The target is UPF0102 protein HM1_2207, from Heliobacteriaceae.

Target sequence: MNRVLLGRWGEERALQHLLGLGWSLICQNYRTPRGEIDLILRESNWIVFVEVRTRSSERFGRGEETVDYRKRRRLMATAGHFLGTYQGPPGDPRFDLISILRLDSGEEQLQHIRGMFTP

Starting minibinder: SLLTFVREMRGKSREEIIKVARELAEQAKSPTVRRFILIHARELKTADREDEVEIMIEALELVMQ

Computed backbone of the complex, before any changes:
Amino acid sequence: MNRVLLGRWGEERALQHLLGLGWSLICQNYRTPRGEIDLILRESNWIVFVEVRTRSSERFGRGEETVDYRKRRRLMATAGHFLGTYQGPPGDPRFDLISILRLDSGEEQLQHIRGMFTP
Amino acid sequence: SLLTFVREMRGKSREEIIKVARELAEQAKSPTVRRFILIHARELKTADREDEVEIMIEALELVMQ
Repeated sequence: MNRVLLGRWGEERALQHLLGLGWSLICQNYRTPRGEIDLILRESNWIVFVEVRTRSSERFGRGEETVDYRKRRRLMATAGHFLGTYQGPPGDPRFDLISILRLDSGEEQLQHIRGMFTP
Repeated sequence: SLLTFVREMRGKSREEIIKVARELAEQAKSPTVRRFILIHARELKTADREDEVEIMIEALELVMQ
């Protein structure tokens, strides 16, 4: 399976899931020289920065559901860049992780971790 | 300028960095930016990792651009 196609599929699947919950899309694939954020959405009074992880195998178990220090650093810097130019309705920033397992059978398992960096 | 002030936070104590962050939050151009700054300042009070300071400094530099 092509990793680029799996990643794109995962981002679209995550977006459909969040839109189905009534969230509103602000931006997809927000990119800066310091990093990128997969999805930015509004949930009520939250501005939610979403990282999407997609895998096709359980070979490594569930160990890929965390975000390492380097990714956390880039997400925080990129979110700061976004908020520095953001002129939409006010909201509280939050970081979420969506992890999607897509098996060869076509079975999908989606896990949504809310507030992965914020106490 | 505020960008100069933010750049000088490197090498300062955690308490000094938190004080600067609160001052920046009071000057924030929006409630969203203020909340972003305050959340990171609160994380620094409870975090034991020195790399959290660098994450906050970099984020503050970018949000203040």

Every structure and binding effect described here is a computed prediction, and none is a measurement.

What happens if we give the binder I39Q+D51R+E52N? Its I39, in helix 3, rests on target P93 and T118, while in helix 4 its D51 touches target Y69 and its E52 forms a salt bridge with target R72. Predicted affinity falls, and the starting design remains the current lead. No reliable bound arrangement emerges, but trading two acids for an arginine and an amide plausibly suits this arginine-rich part of the target poorly.

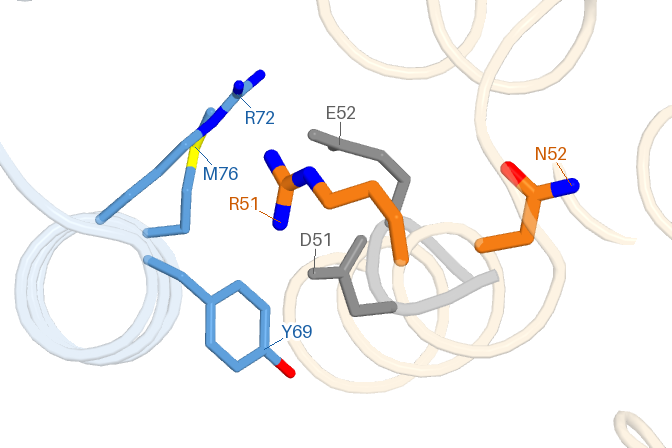
D51R and E52N, laid onto the earlier design's pose, with old side chains in gray, new ones in orange and target Y69, R72 and M76 in blue. These views use one predicted model apiece and draw its polar contacts as dashes; a bond that most other predictions lack is treated as absent in the text.

How about H40M+D48R? Binder H40, in helix 3, lies against target M76, and the binder's loop residue D48 has no lasting partner. The result is a large predicted gain, and this design becomes the current lead. M40 keeps the contact with target M76, now joined by binder E43, while R48 stays free. Binder E52 picks up target Y69, and binder V33 eases off target L83. A greasier partner for M76 may help, as may the altered loop, but the two effects cannot be separated.

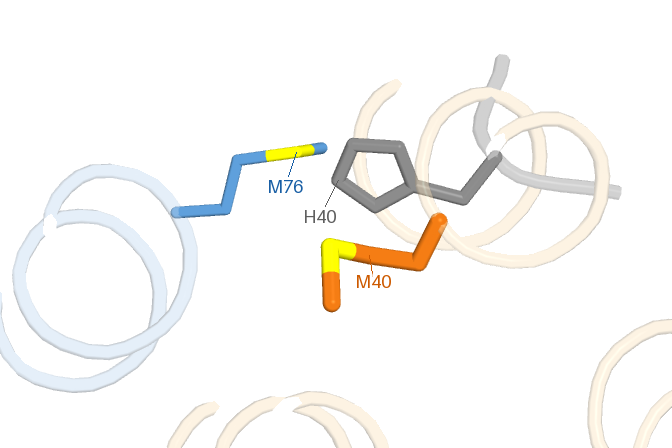
H40M beside target M76.

What would T32Y do? Binder T32, early in helix 3, touches target L83 and G91 and hydrogen-bonds to the G91 backbone. Computed binding goes down sharply, and the binder has no dependable placement. A tyrosine's hydroxyl sits much farther out than a threonine's, so it probably cannot keep that bond, and the ring may crowd the target loop.

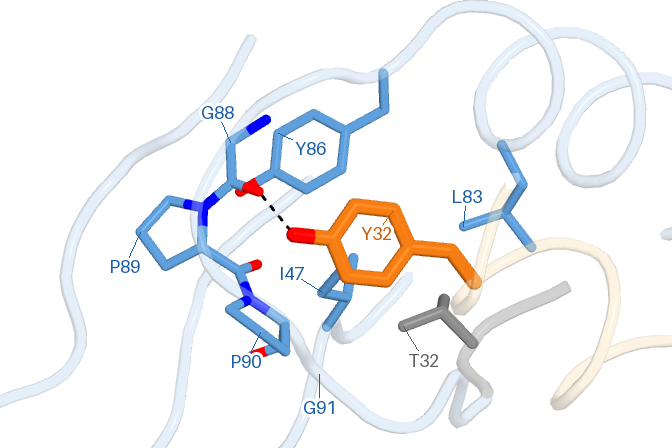
T32Y among target I47, L83, Y86, P90 and G91.

And T32L+M56D+E58Y? Besides T32, this changes two residues in the binder's helix 4: M56, which leans on target R73, and E58, which pairs with target R34. The design scores far below the current lead. L32 spreads over target I47, L83, Y86 and G91 through P93, D56 forms a salt bridge with R73, and Y58 still touches R34. Yet the hydrogen bond to G91 and the salt bridge to R34 are gone, and the added contacts may not repay their loss.

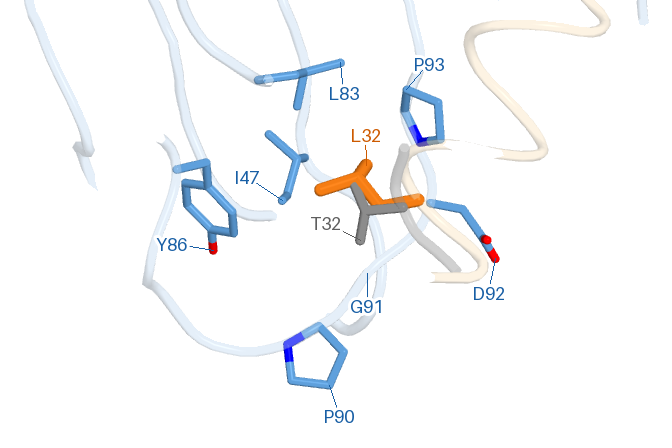
T32L with target I47, L83, Y86 and P90 through P93.

Where does F36Q take us? Binder F36, in helix 3, lays its ring over target A79, G80 and L83. The predicted loss is large, with no trustworthy complex to inspect. Alanine and glycine leave a shallow, nonpolar patch on the target helix, which a flat ring likely covers much better than a flexible, polar amide.

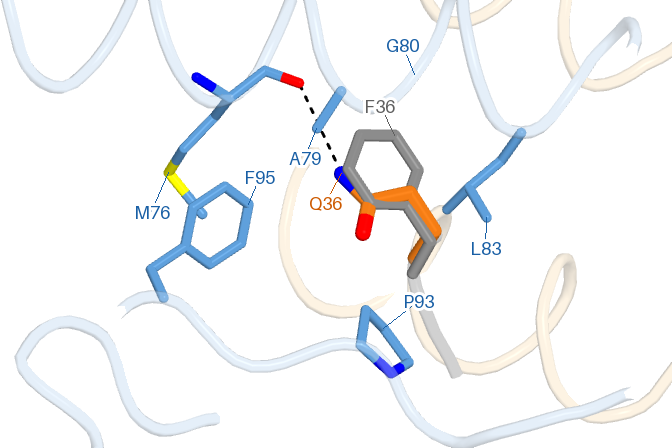
F36Q facing target A79, G80, L83, P93 and F95.

What should we expect from R35K+R42D+E43F, all in helix 3? Binder R35 pairs with target D92 and touches P93, binder R42 meets target P119, and binder E43 pairs with target R73 and touches M76. Computed binding is about unchanged, so the current lead stays. K35 touches D92 without a salt bridge, D42 loses P119, and F43 keeps only M76, which binder A59 also reaches. New nonpolar packing may offset the lost charge pairs.

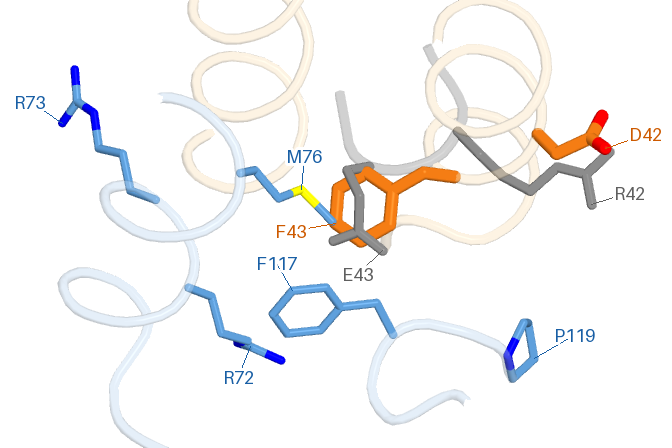
E43F and R42D near target R73, M76, F117 and P119.

How does I39Q+R42L fare? In the current lead, I39 sits on target P93 and R42 on target P119. The pair is expected to hurt. Q39 stays on P93 and adds a hydrogen bond to its backbone, but L42 finds no partner, binder R35 slips off P93, and binder E52 leaves target Y69. Both designs containing I39Q lose ground, which suggests that the proline prefers a nonpolar neighbor, though neither tests that replacement alone.

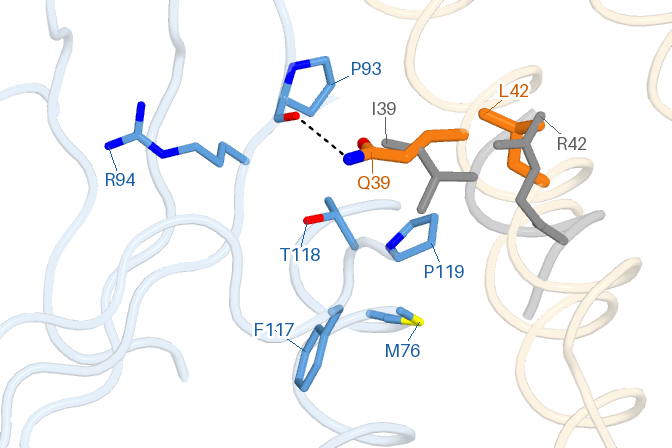
I39Q and R42L with target P93, F117, T118 and P119.

Does R48M+E52S move things up or down? Binder R48 has no regular contact, and binder E52 lies against target Y69. Predicted affinity falls. M48 remains unengaged, while S52 hydrogen-bonds to Y69 and touches both it and target R73. These contacts do not explain the loss, although removing an acid beside the target's arginines could contribute.

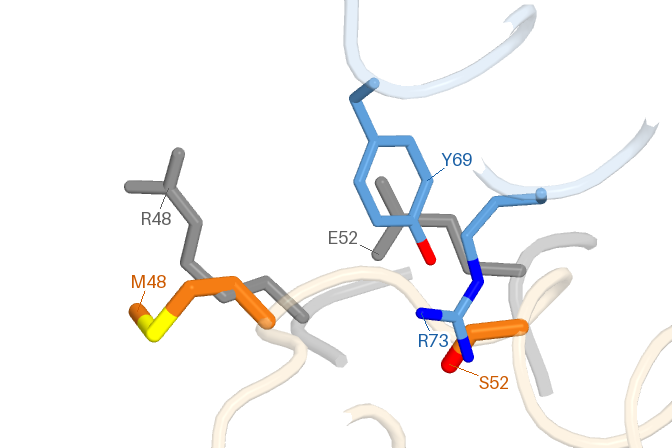
E52S and R48M near target Y69 and R73.

What comes of V63Y? Binder V63, near the end of helix 4, fits against target G80 and L83. This design scores far below the current lead and cannot be placed on the target with any certainty. Glycine lets another helix approach closely, so a space that suits valine is probably too tight for tyrosine.

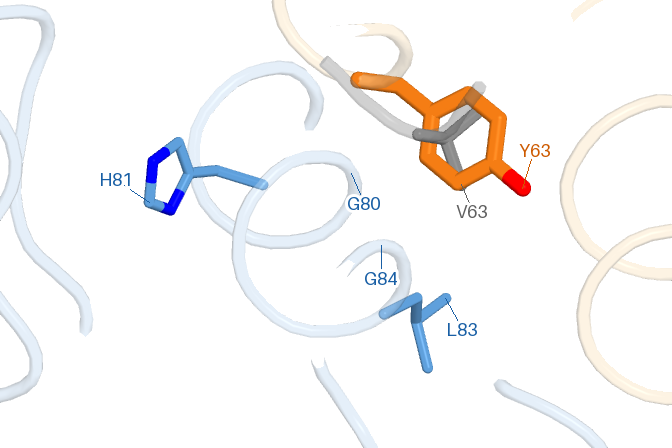
V63Y opposite target G80, H81, L83 and G84.

What if we combine T32Y+R35N+I55W? Binder T32 holds the target's G91 backbone, binder R35 pairs with target D92, and I55, in the binder's helix 4, rests on target R73. Computed binding goes down steeply, leaving the new contacts uncertain. T32Y alone already brings a large predicted loss, so we learn little about its companions.

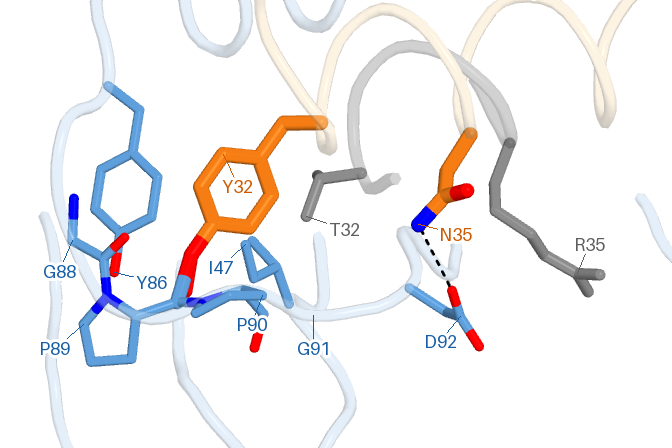
T32Y and R35N beside target Y86, P90, G91 and D92.

How does helix 4 respond to I55Q+A59Y+V63L? Binder I55 touches target R73, binder A59 only grazes target M76, A77 and G80, and binder V63 meets target G80 and L83. Predicted affinity falls a long way, and no convincing complex forms in the model. A tyrosine at 59 might wedge the facing helices apart, but any of these replacements could share the blame.

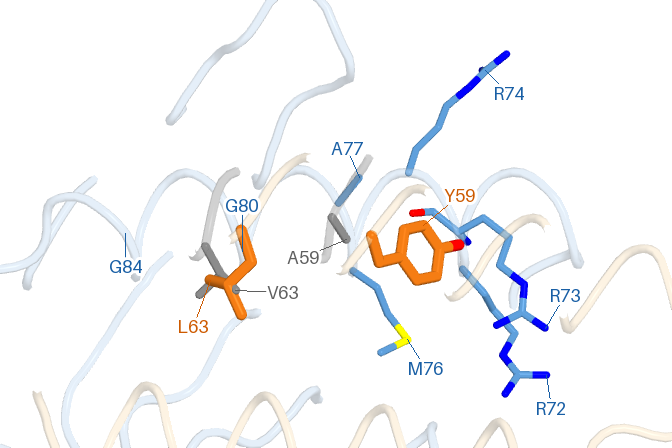
A59Y and V63L along target R73, M76, A77, G80 and G84.

What do you expect of M40Q+V63Y? Binder M40 covers target M76, and binder V63 sits by target G80 and L83. The predicted loss is large, and the bound geometry is unresolved. V63Y could account for this by itself, so the design says little about glutamine at 40.

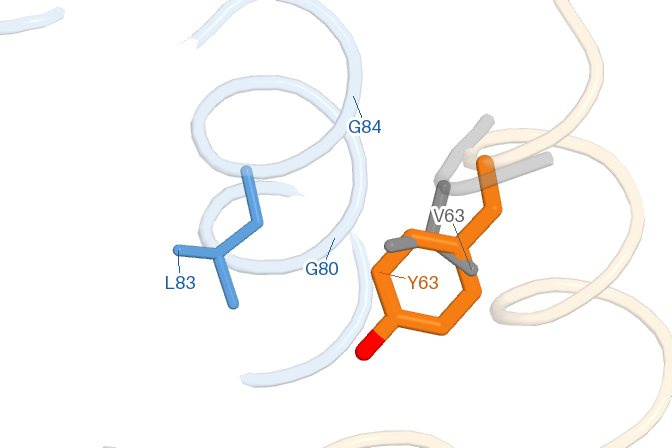
V63Y next to target G80, L83 and G84.

Where does R48P+I55G+Q65A land? Binder R48 is free of the target, binder I55 touches target R73, and the binder's terminal Q65 just brushes target H81 and G84. It scores about level with the current lead and is not carried forward. P48 reaches target Y69, G55 hardly meets R73, A65 has no partner, and binder A59 settles on target M76. Either the old side chains contribute little, or the new contacts make up for them.

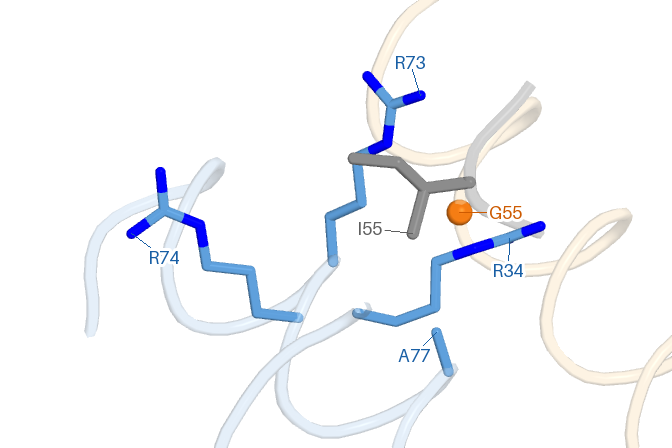
I55G with target R34, R73, R74 and A77.

What follows from F36D+R49F+M56W? Binder F36 covers target A79, G80 and L83, the binder's loop residue R49 sits near the similarly charged target R70, and binder M56 touches target R73. The combination is expected to hurt badly, and it yields no reliable placement. Any relief of repulsion at 49 is probably outweighed by putting a charge on the nonpolar patch, a reading that agrees with F36Q.

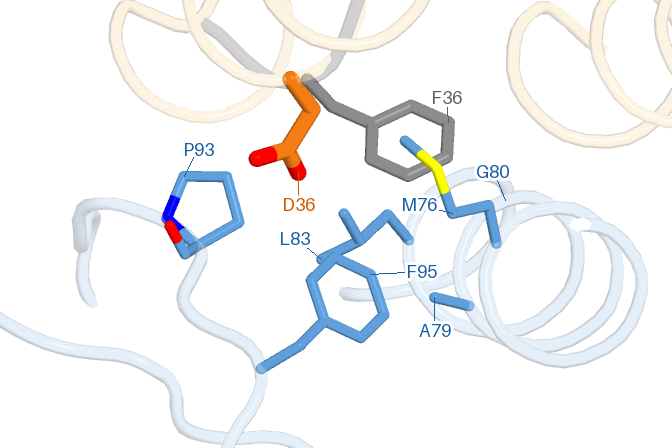
F36D, laid onto the earlier design's pose, with target A79, G80, L83, P93 and F95.

What does T46I do? Binder T46, late in helix 3, makes no persistent contact with the target. Predicted affinity rises, and this design becomes the current lead. I46 makes no persistent contact either, so the interface offers no direct explanation. Isoleucine generally suits a helix better than threonine and may steady the binder itself.

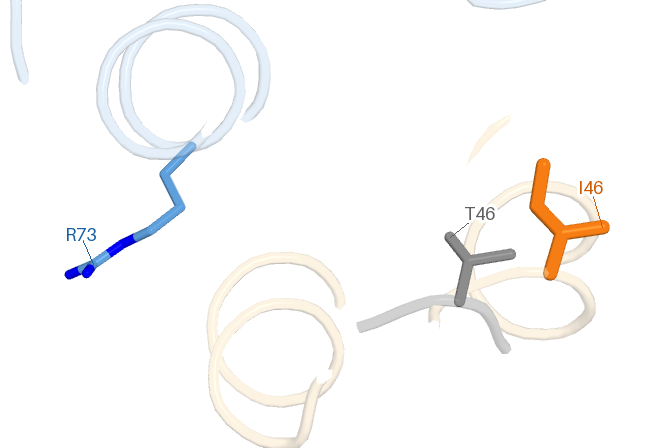
T46I shown with target R73.

How about V33I+E43F, both in helix 3? Binder V33 only skims target L83, while binder E43 now lies against target M76 and F117. Computed binding goes down. I33 still skims L83, F43 keeps both partners and adds target P119, and binder I46 reaches P119 too. The extra contacts do not account for the loss. E43F has now appeared in a level design and a losing one, so the cost may come from V33I or depend on the surrounding residues.

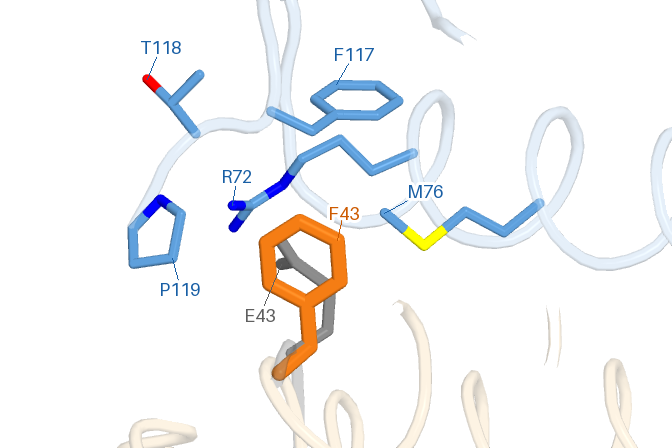
E43F among target R72, M76, F117, T118 and P119.

And what of T4R+R35K+M40L? Binder T4, in helix 1, has no regular target contact, binder R35 pairs with target D92 and touches P93, and binder M40 meets target M76. This is a predicted gain, and the design becomes the current lead. R4 stays unengaged, K35 keeps both the salt bridge and P93, and L40 stays on M76, while binder E58 packs less closely on target R34 but retains its salt bridge. Leucine may offer M76 a less flexible nonpolar partner, but the contacts change too little to credit any one replacement.

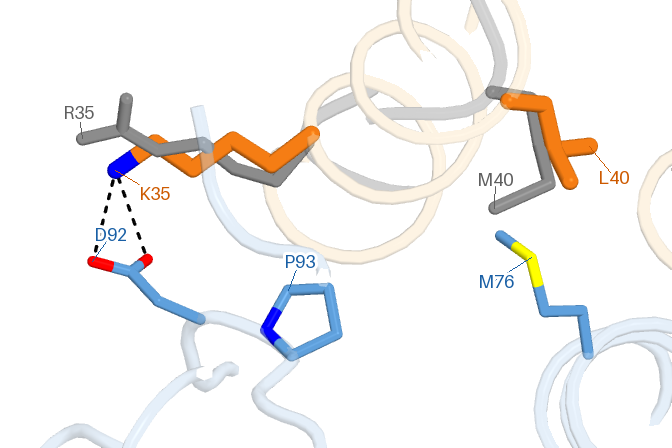
R35K and M40L with target M76, D92 and P93.

That design is the best overall. It carries T4R+R35K+H40L+T46I+D48R relative to the start, its predicted binding is far stronger, and its interface is modelled with confidence.

Final sequence: SLLRFVREMRGKSREEIIKVARELAEQAKSPTVRKFILILARELKIARREDEVEIMIEALELVMQ

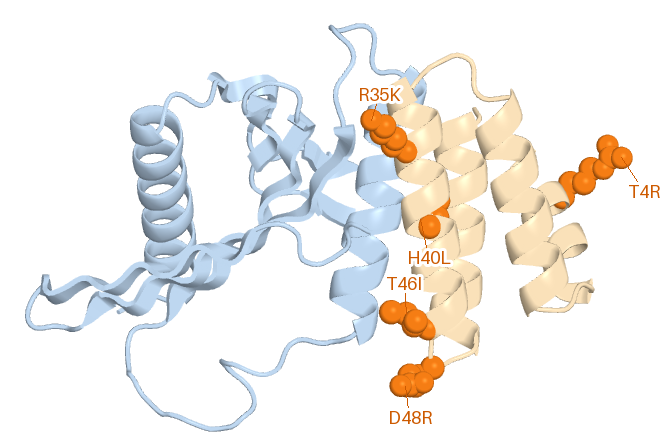
The whole final complex, with the target in pale blue, the binder in pale orange and side chains that differ from the start as orange spheres.

So what does this target want from a binder? The predictions favor a nonpolar center presented by helices 3 and 4. That means a ring at binder position 36 over target A79, G80, L83, P93 and F95, and a compact valine at 63 against target G80 and L83. Beside these, they favor a threonine at 32 that hydrogen-bonds to the target's G91 backbone. Single replacements support all three choices. Less directly, the combined replacements favor leucine or methionine at 40 on target M76, isoleucine at 39 on target P93, and a small residue at 59 by target A77.

Around that center, the favored design matches charges: lysine at 35 pairs with target D92, as arginine also can, and acids at 43, 51 and 58 pair with target R73, R70 and R34, respectively. It also keeps glutamate at 52 against target Y69 and R73, and isoleucine at 46 is expected to help without a lasting contact. The predictions argue against polar or charged residues at 36, larger side chains at 32, and tyrosine at 63. They also warn against judging a replacement by the contacts it adds, since several designs gain packing or a hydrogen bond and still lose computed binding.